Side-chain replacements in a minibinder against RQC P-site tRNA stabilizing factor

The surface this binder covers on RQC P-site tRNA stabilizing factor takes in a loop rich in arginine and lysine, one side of a helix, and neighbouring strands bearing hydrophobic side chains. The 89-residue minibinder lays its second and third helices across it. Every structure and outcome here reflects a computed view of the interface, not a laboratory measurement.

Target sequence: MRLDKFLKVSRLIKRRTLAKEVADNGRILVNGKVAKSSSKVAISDVLEITFGNKKVIVKITDLMDSTKKEDAKNMYEIISEE

Starting binder: GLSEKEIEEYAKKLEDLIKQIHELGPDDHELKVLKGLAEEVVDLLRDRNYHNIKVQLLYLEGAKSAYEGNPEAFSLWEKVKKTVEEILQ

Each variant is compared with its parent, the best design so far.

Problem: Could E40→I, in the binder's second helix, boost affinity for the target?

Solution: No, it is predicted to reduce binding greatly. E40 lies against the target's I13, K14, R15 and L18 and hydrogen-bonds to the backbone of K14 and R15. Isoleucine cannot make those bonds, which may be why no reliable binding position emerges. E40 stays.

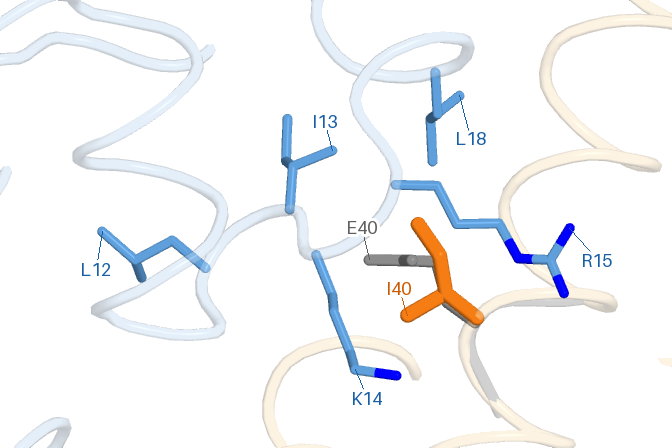
E40→I overlaid on the parent's pose near target L12, I13, K14, R15 and L18, with the old side chain gray, the new one orange and target residues blue. Here and below, any dashes link polar atoms that lie close in one sampled model; a bond that most other predictions lack is treated as absent in the text.

Problem: How would you characterise the impact of E39→F on the bound state?

Solution: Its predicted stability is essentially unaltered. Phenylalanine gives up a salt bridge to target R15 but still rests against it, while binder L37 and Y59 gain contacts with target L18 and I49, respectively. Packing may offset the lost charge pair. The parent stands.

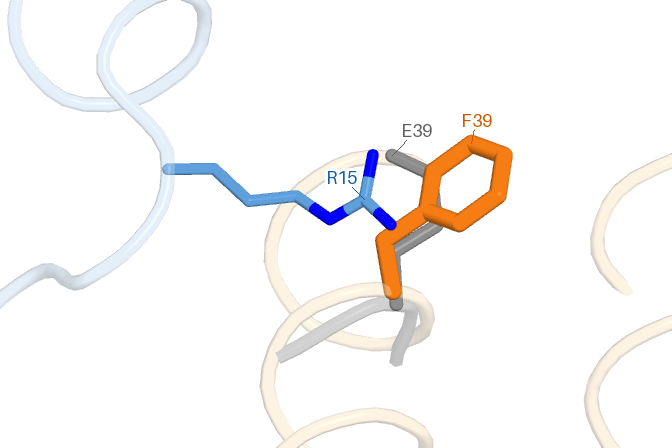
E39→F beside target R15.

Problem: Would dropping Y59→L from the panel mean missing a better binder?

Solution: No, drop it; predicted binding declines steeply. From the third helix, Y59 nestles among target L12, I13, F51 and V56 and hydrogen-bonds to the L12 backbone. With leucine, the binder cannot be placed with confidence, suggesting that hydrophobicity alone is not enough here.

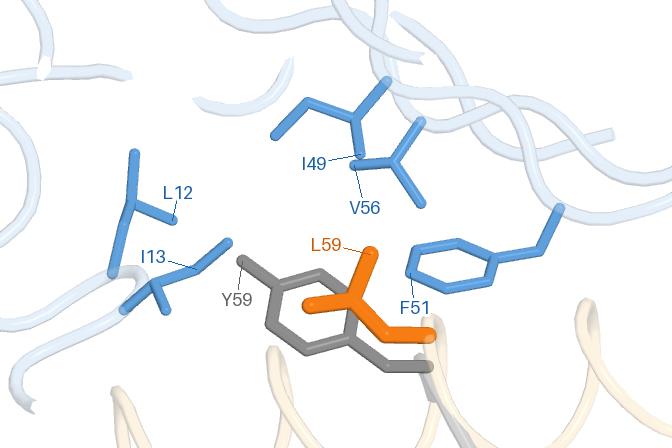
Y59→L with target L12, I13, I49, F51 and V56.

Problem: What does L37→W do to binding?

Solution: It weakens predicted binding severely. L37, on the second helix, meets target F51, whereas the tryptophan variant has no well-defined bound arrangement. The bulky indole probably cannot fit where leucine does, and L37 stays.

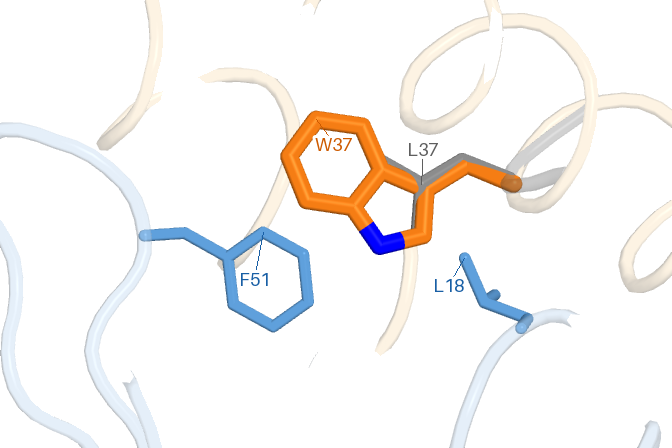
L37→W overlaid on the parent's pose, with target L18 and F51.

Problem: Could A66→D, in the third helix, boost affinity?

Solution: Yes, it is predicted to boost binding. Alanine has no consistent partner, but aspartate forms a salt bridge with target R27 and a hydrogen bond to the backbone of target G52. Binder L37 also gains contact with target L18, and binder N52 bonds to target Y76. The short carboxylate seems to put an idle position to work. This variant becomes the parent.

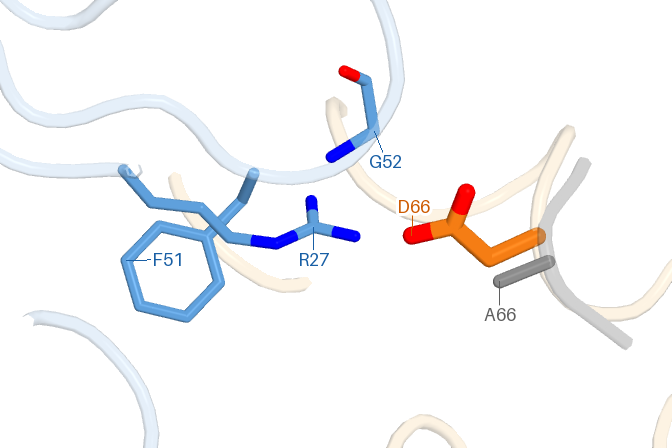
A66→D with target R27, F51 and G52.

Problem: How does Q56→F affect the bound state?

Solution: The modelled complex is about as stable as before. This third-helix position trades a hydrogen bond to the backbone of target L12 for packing against that residue. Elsewhere, binder H29 loses its bond to target R27, and binder L37 and N49 part from target L18 and K69. Gains and losses apparently cancel, and Q56 stays.

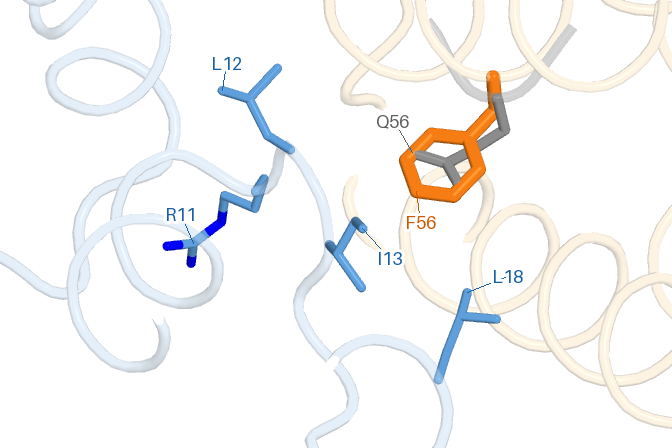
Q56→F with target R11, L12, I13 and L18.

Problem: Would leaving out Y59→W cost us a better binder?

Solution: No, leave it out; computed binding falls sharply. Tryptophan still touches target I13, F51 and V56 and adds I49, but loses both the packing and the hydrogen bond at L12. Binder L37 also leaves target L18. Since leucine fares badly too, the site seems to select for shape, with a double ring perhaps too large to sit well.

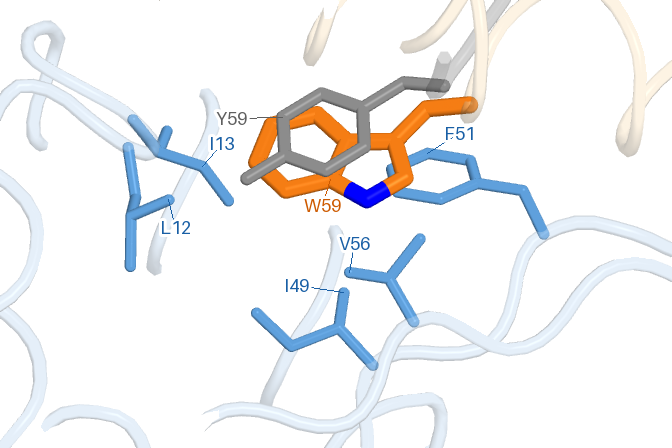
Y59→W with target L12, I13, I49, F51 and V56.

Problem: What happens to binding with V33→E?

Solution: It is predicted to weaken drastically. V33, on the second helix, sits against target F51, and with glutamate no dependable pose is found. Burying a charge beside that ring is probably costly, and nearby target E21 may repel it. V33 stays.

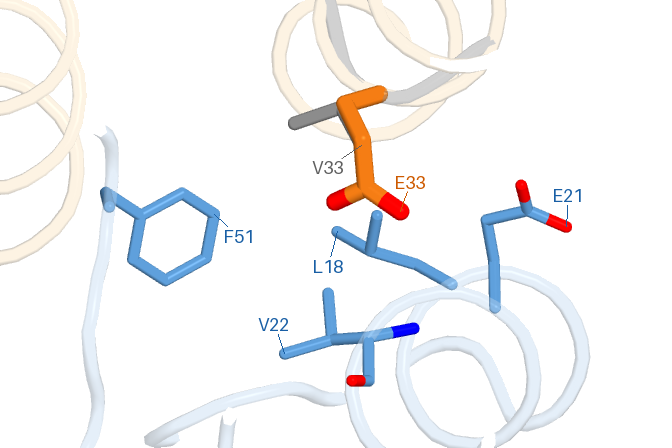
V33→E overlaid on the parent's pose, with target L18, E21, V22 and F51.

Problem: Could Y59→F raise affinity?

Solution: No, binding is expected to stay level. Without the hydroxyl, the bond to the target's L12 backbone goes, yet the ring still meets L12, F51 and V56, exchanging I13 for I49. Binder L37 again leaves target L18. Those lost interactions therefore seem tolerable, and the comparison with leucine and tryptophan points to the fit of a six-membered aromatic ring as what matters. The parent keeps Y59.

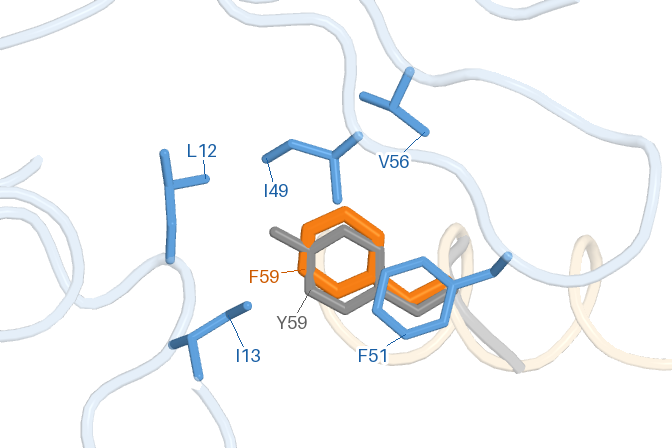
Y59→F with target L12, I13, I49, F51 and V56.

Problem: How would you describe the impact of N52→S, in the third helix, on the bound state?

Solution: The modelled bound state is stabilised. Asparagine hydrogen-bonds to target Y76 and the backbone of target R11; serine keeps only the packing against R11. Meanwhile, binder D43 gains a salt bridge to target K14. A smaller side chain may let its neighbours settle, though the contacts do not clearly explain the gain. S52 joins D66 in the new parent.

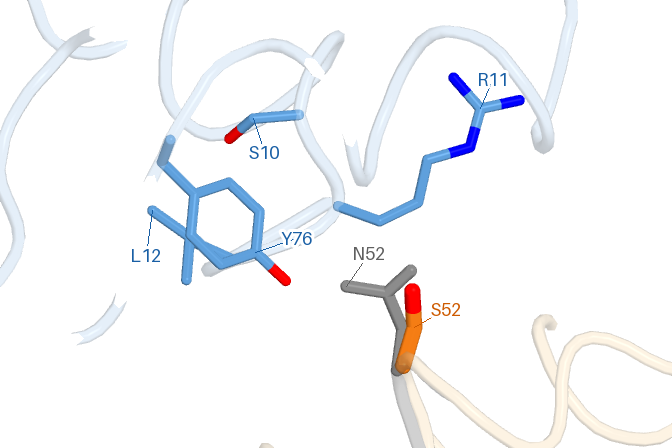
N52→S with target S10, R11, L12 and Y76.

Problem: Would dropping E30→N mean overlooking a better binder?

Solution: No, it is predicted to bind about the same. E30, on the second helix, forms a salt bridge with target R27, which asparagine only grazes. The bridge may be dispensable because binder D66 also pairs with that arginine. The parent is unchanged.

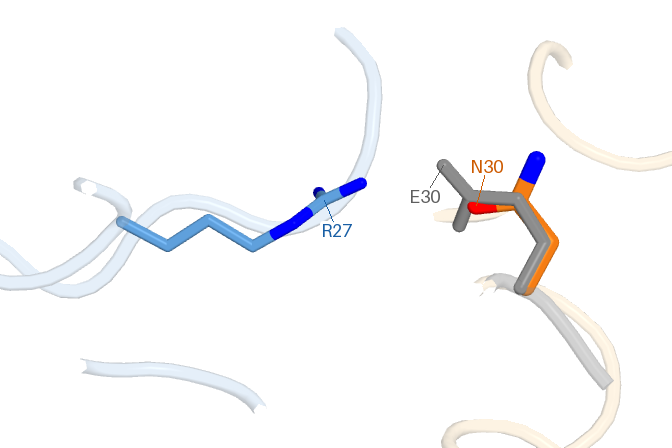
E30→N beside target R27.

Problem: What does N49→D, in the loop between the second and third helices, do to binding?

Solution: It strengthens predicted binding. Aspartate preserves the contact with target K69 and adds a salt bridge to target R11. Binder D47 now pairs with R11 too, although binder D43 loses its bridge to target K14. Asparagine and aspartate are nearly the same shape, so charge is the likely cause. D49 is carried forward with S52 and D66.

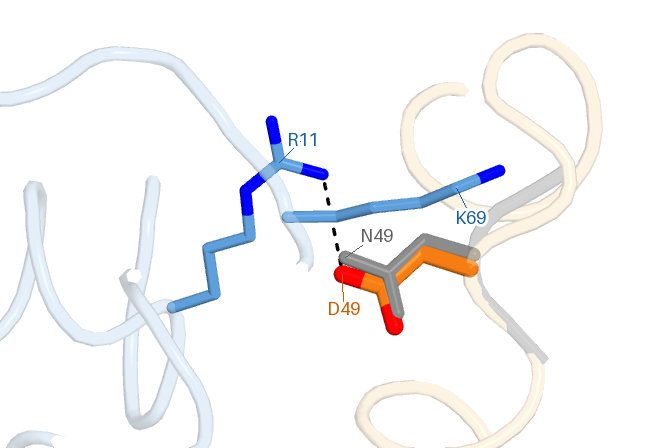
N49→D with target R11 and K69.

Problem: Could G62→F, in the third helix, improve affinity?

Solution: No, computed binding stays level. Glycine makes a backbone-to-backbone hydrogen bond with target N53. Phenylalanine instead spreads over target F51, K54, K55, V56 and E81. Binder L58 gains contact with target V56, while binder E61 loses its salt bridge to target K54. The added packing may only repay the lost polar bonds, and G62 stays.

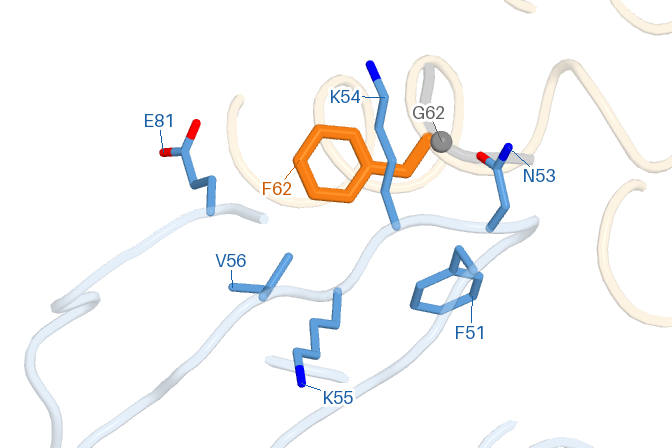
G62→F with target F51, N53, K54, K55, V56 and E81.

Problem: How does the bound state respond to D43→E, in the second helix?

Solution: Its predicted stability hardly changes. Aspartate pairs with target R15; the longer glutamate lies along R15 and pairs with both it and K14. Exposed salt bridges compete with water, which may explain why another adds so little. D43 stays.

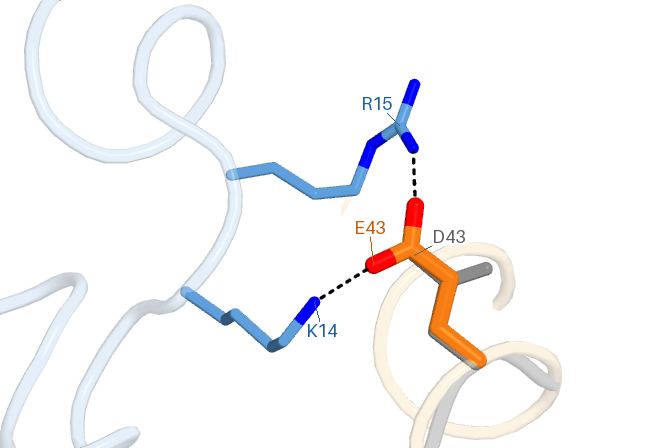
D43→E with target K14 and R15.

Problem: If we set S65→Y aside, do we miss a better binder?

Solution: No, modelled binding is about the same. Serine, on the third helix, scarcely reaches target G52 and N53, whereas tyrosine leans on N53. Resting a ring on a polar loop probably buries little hydrophobic surface. S65 stays.

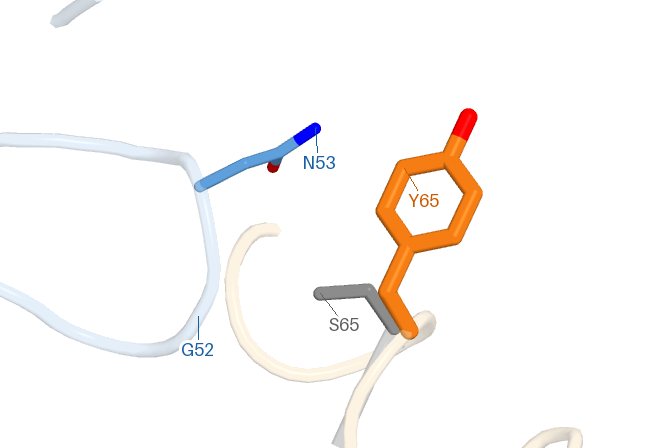
S65→Y with target G52 and N53.

Problem: What does D47→E, at the end of the second helix, do to binding?

Solution: Nothing notable; predicted binding holds steady. Both residues form a salt bridge with target R11 and bond through their own backbone to target K69. Glutamate also reaches target K14, but, as at binder position 43, that extra pairing brings no evident benefit. D47 stays.

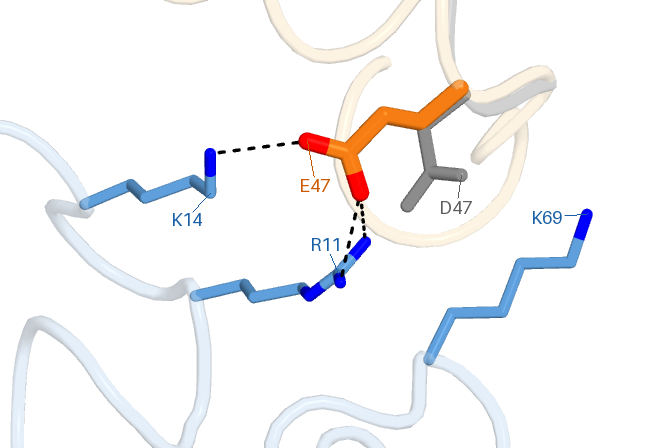
D47→E with target R11, K14 and K69.

Problem: Could D49→Y boost affinity?

Solution: No, it is predicted to reduce binding. Tyrosine touches target R11 and K69 and hydrogen-bonds to the backbone of target T67, but R11 loses its salt bridges to both binder positions 47 and 49. Binder E61 also loses its bridge to target K54, while binder D43 gains one to target K14. Together with the asparagine comparison, this suggests that position 49 benefits from negative charge. D49 stays.

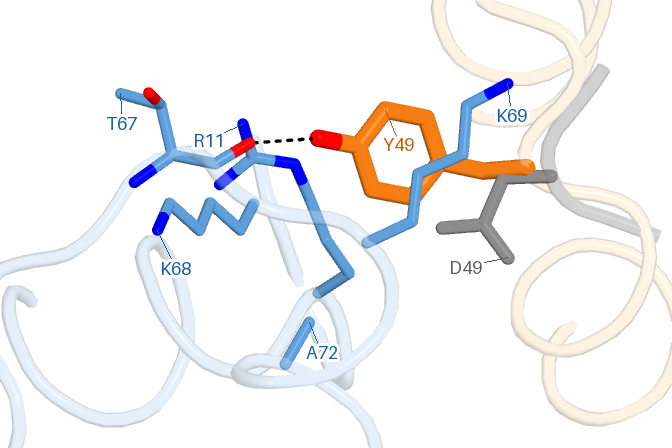
D49→Y with target R11, T67, K68, K69 and A72.

The best design overall carries N49→D + N52→S + A66→D. Its interface is modelled with confidence, and its predicted binding is far better than that of the start.

Final binder: GLSEKEIEEYAKKLEDLIKQIHELGPDDHELKVLKGLAEEVVDLLRDRDYHSIKVQLLYLEGAKSDYEGNPEAFSLWEKVKKTVEEILQ

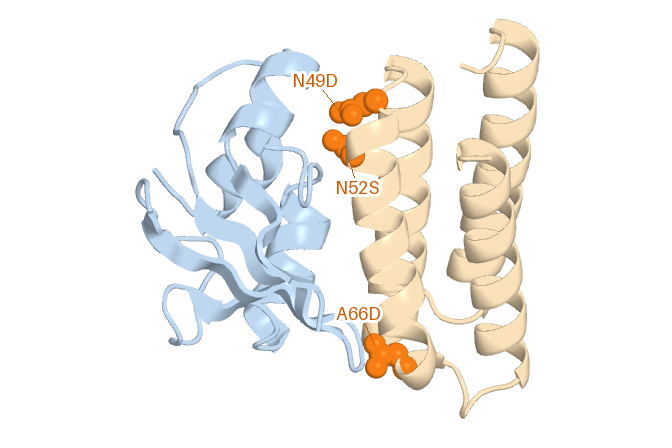
The whole final complex, with the target pale blue, the binder pale orange and the side chains that differ from the start as orange spheres.

What, then, does this target want from a binder? The predictions favor a closely fitted hydrophobic centre around target F51, supplied by binder V33, L37 and a tyrosine or phenylalanine at 59. Beside it, they favor glutamate at binder position 40 to hold the backbone of target K14 and R15. At the margins, they favor aspartates at binder positions 49 and 66, facing target R11 and R27, and serine over asparagine at binder position 52.

On the binder, the predictions argue against a negative charge at 33, tryptophan at 37 or 59, leucine at 59, isoleucine at 40 and tyrosine in place of aspartate at 49. They are largely indifferent to new aromatic rings at 39, 56, 62 and 65, longer acids at 43 and 47, and the loss of charge at 30. Extra contacts alone do not reliably raise predicted affinity; the favored designs preserve the fit of the centre and place short acidic side chains beside the target's arginines.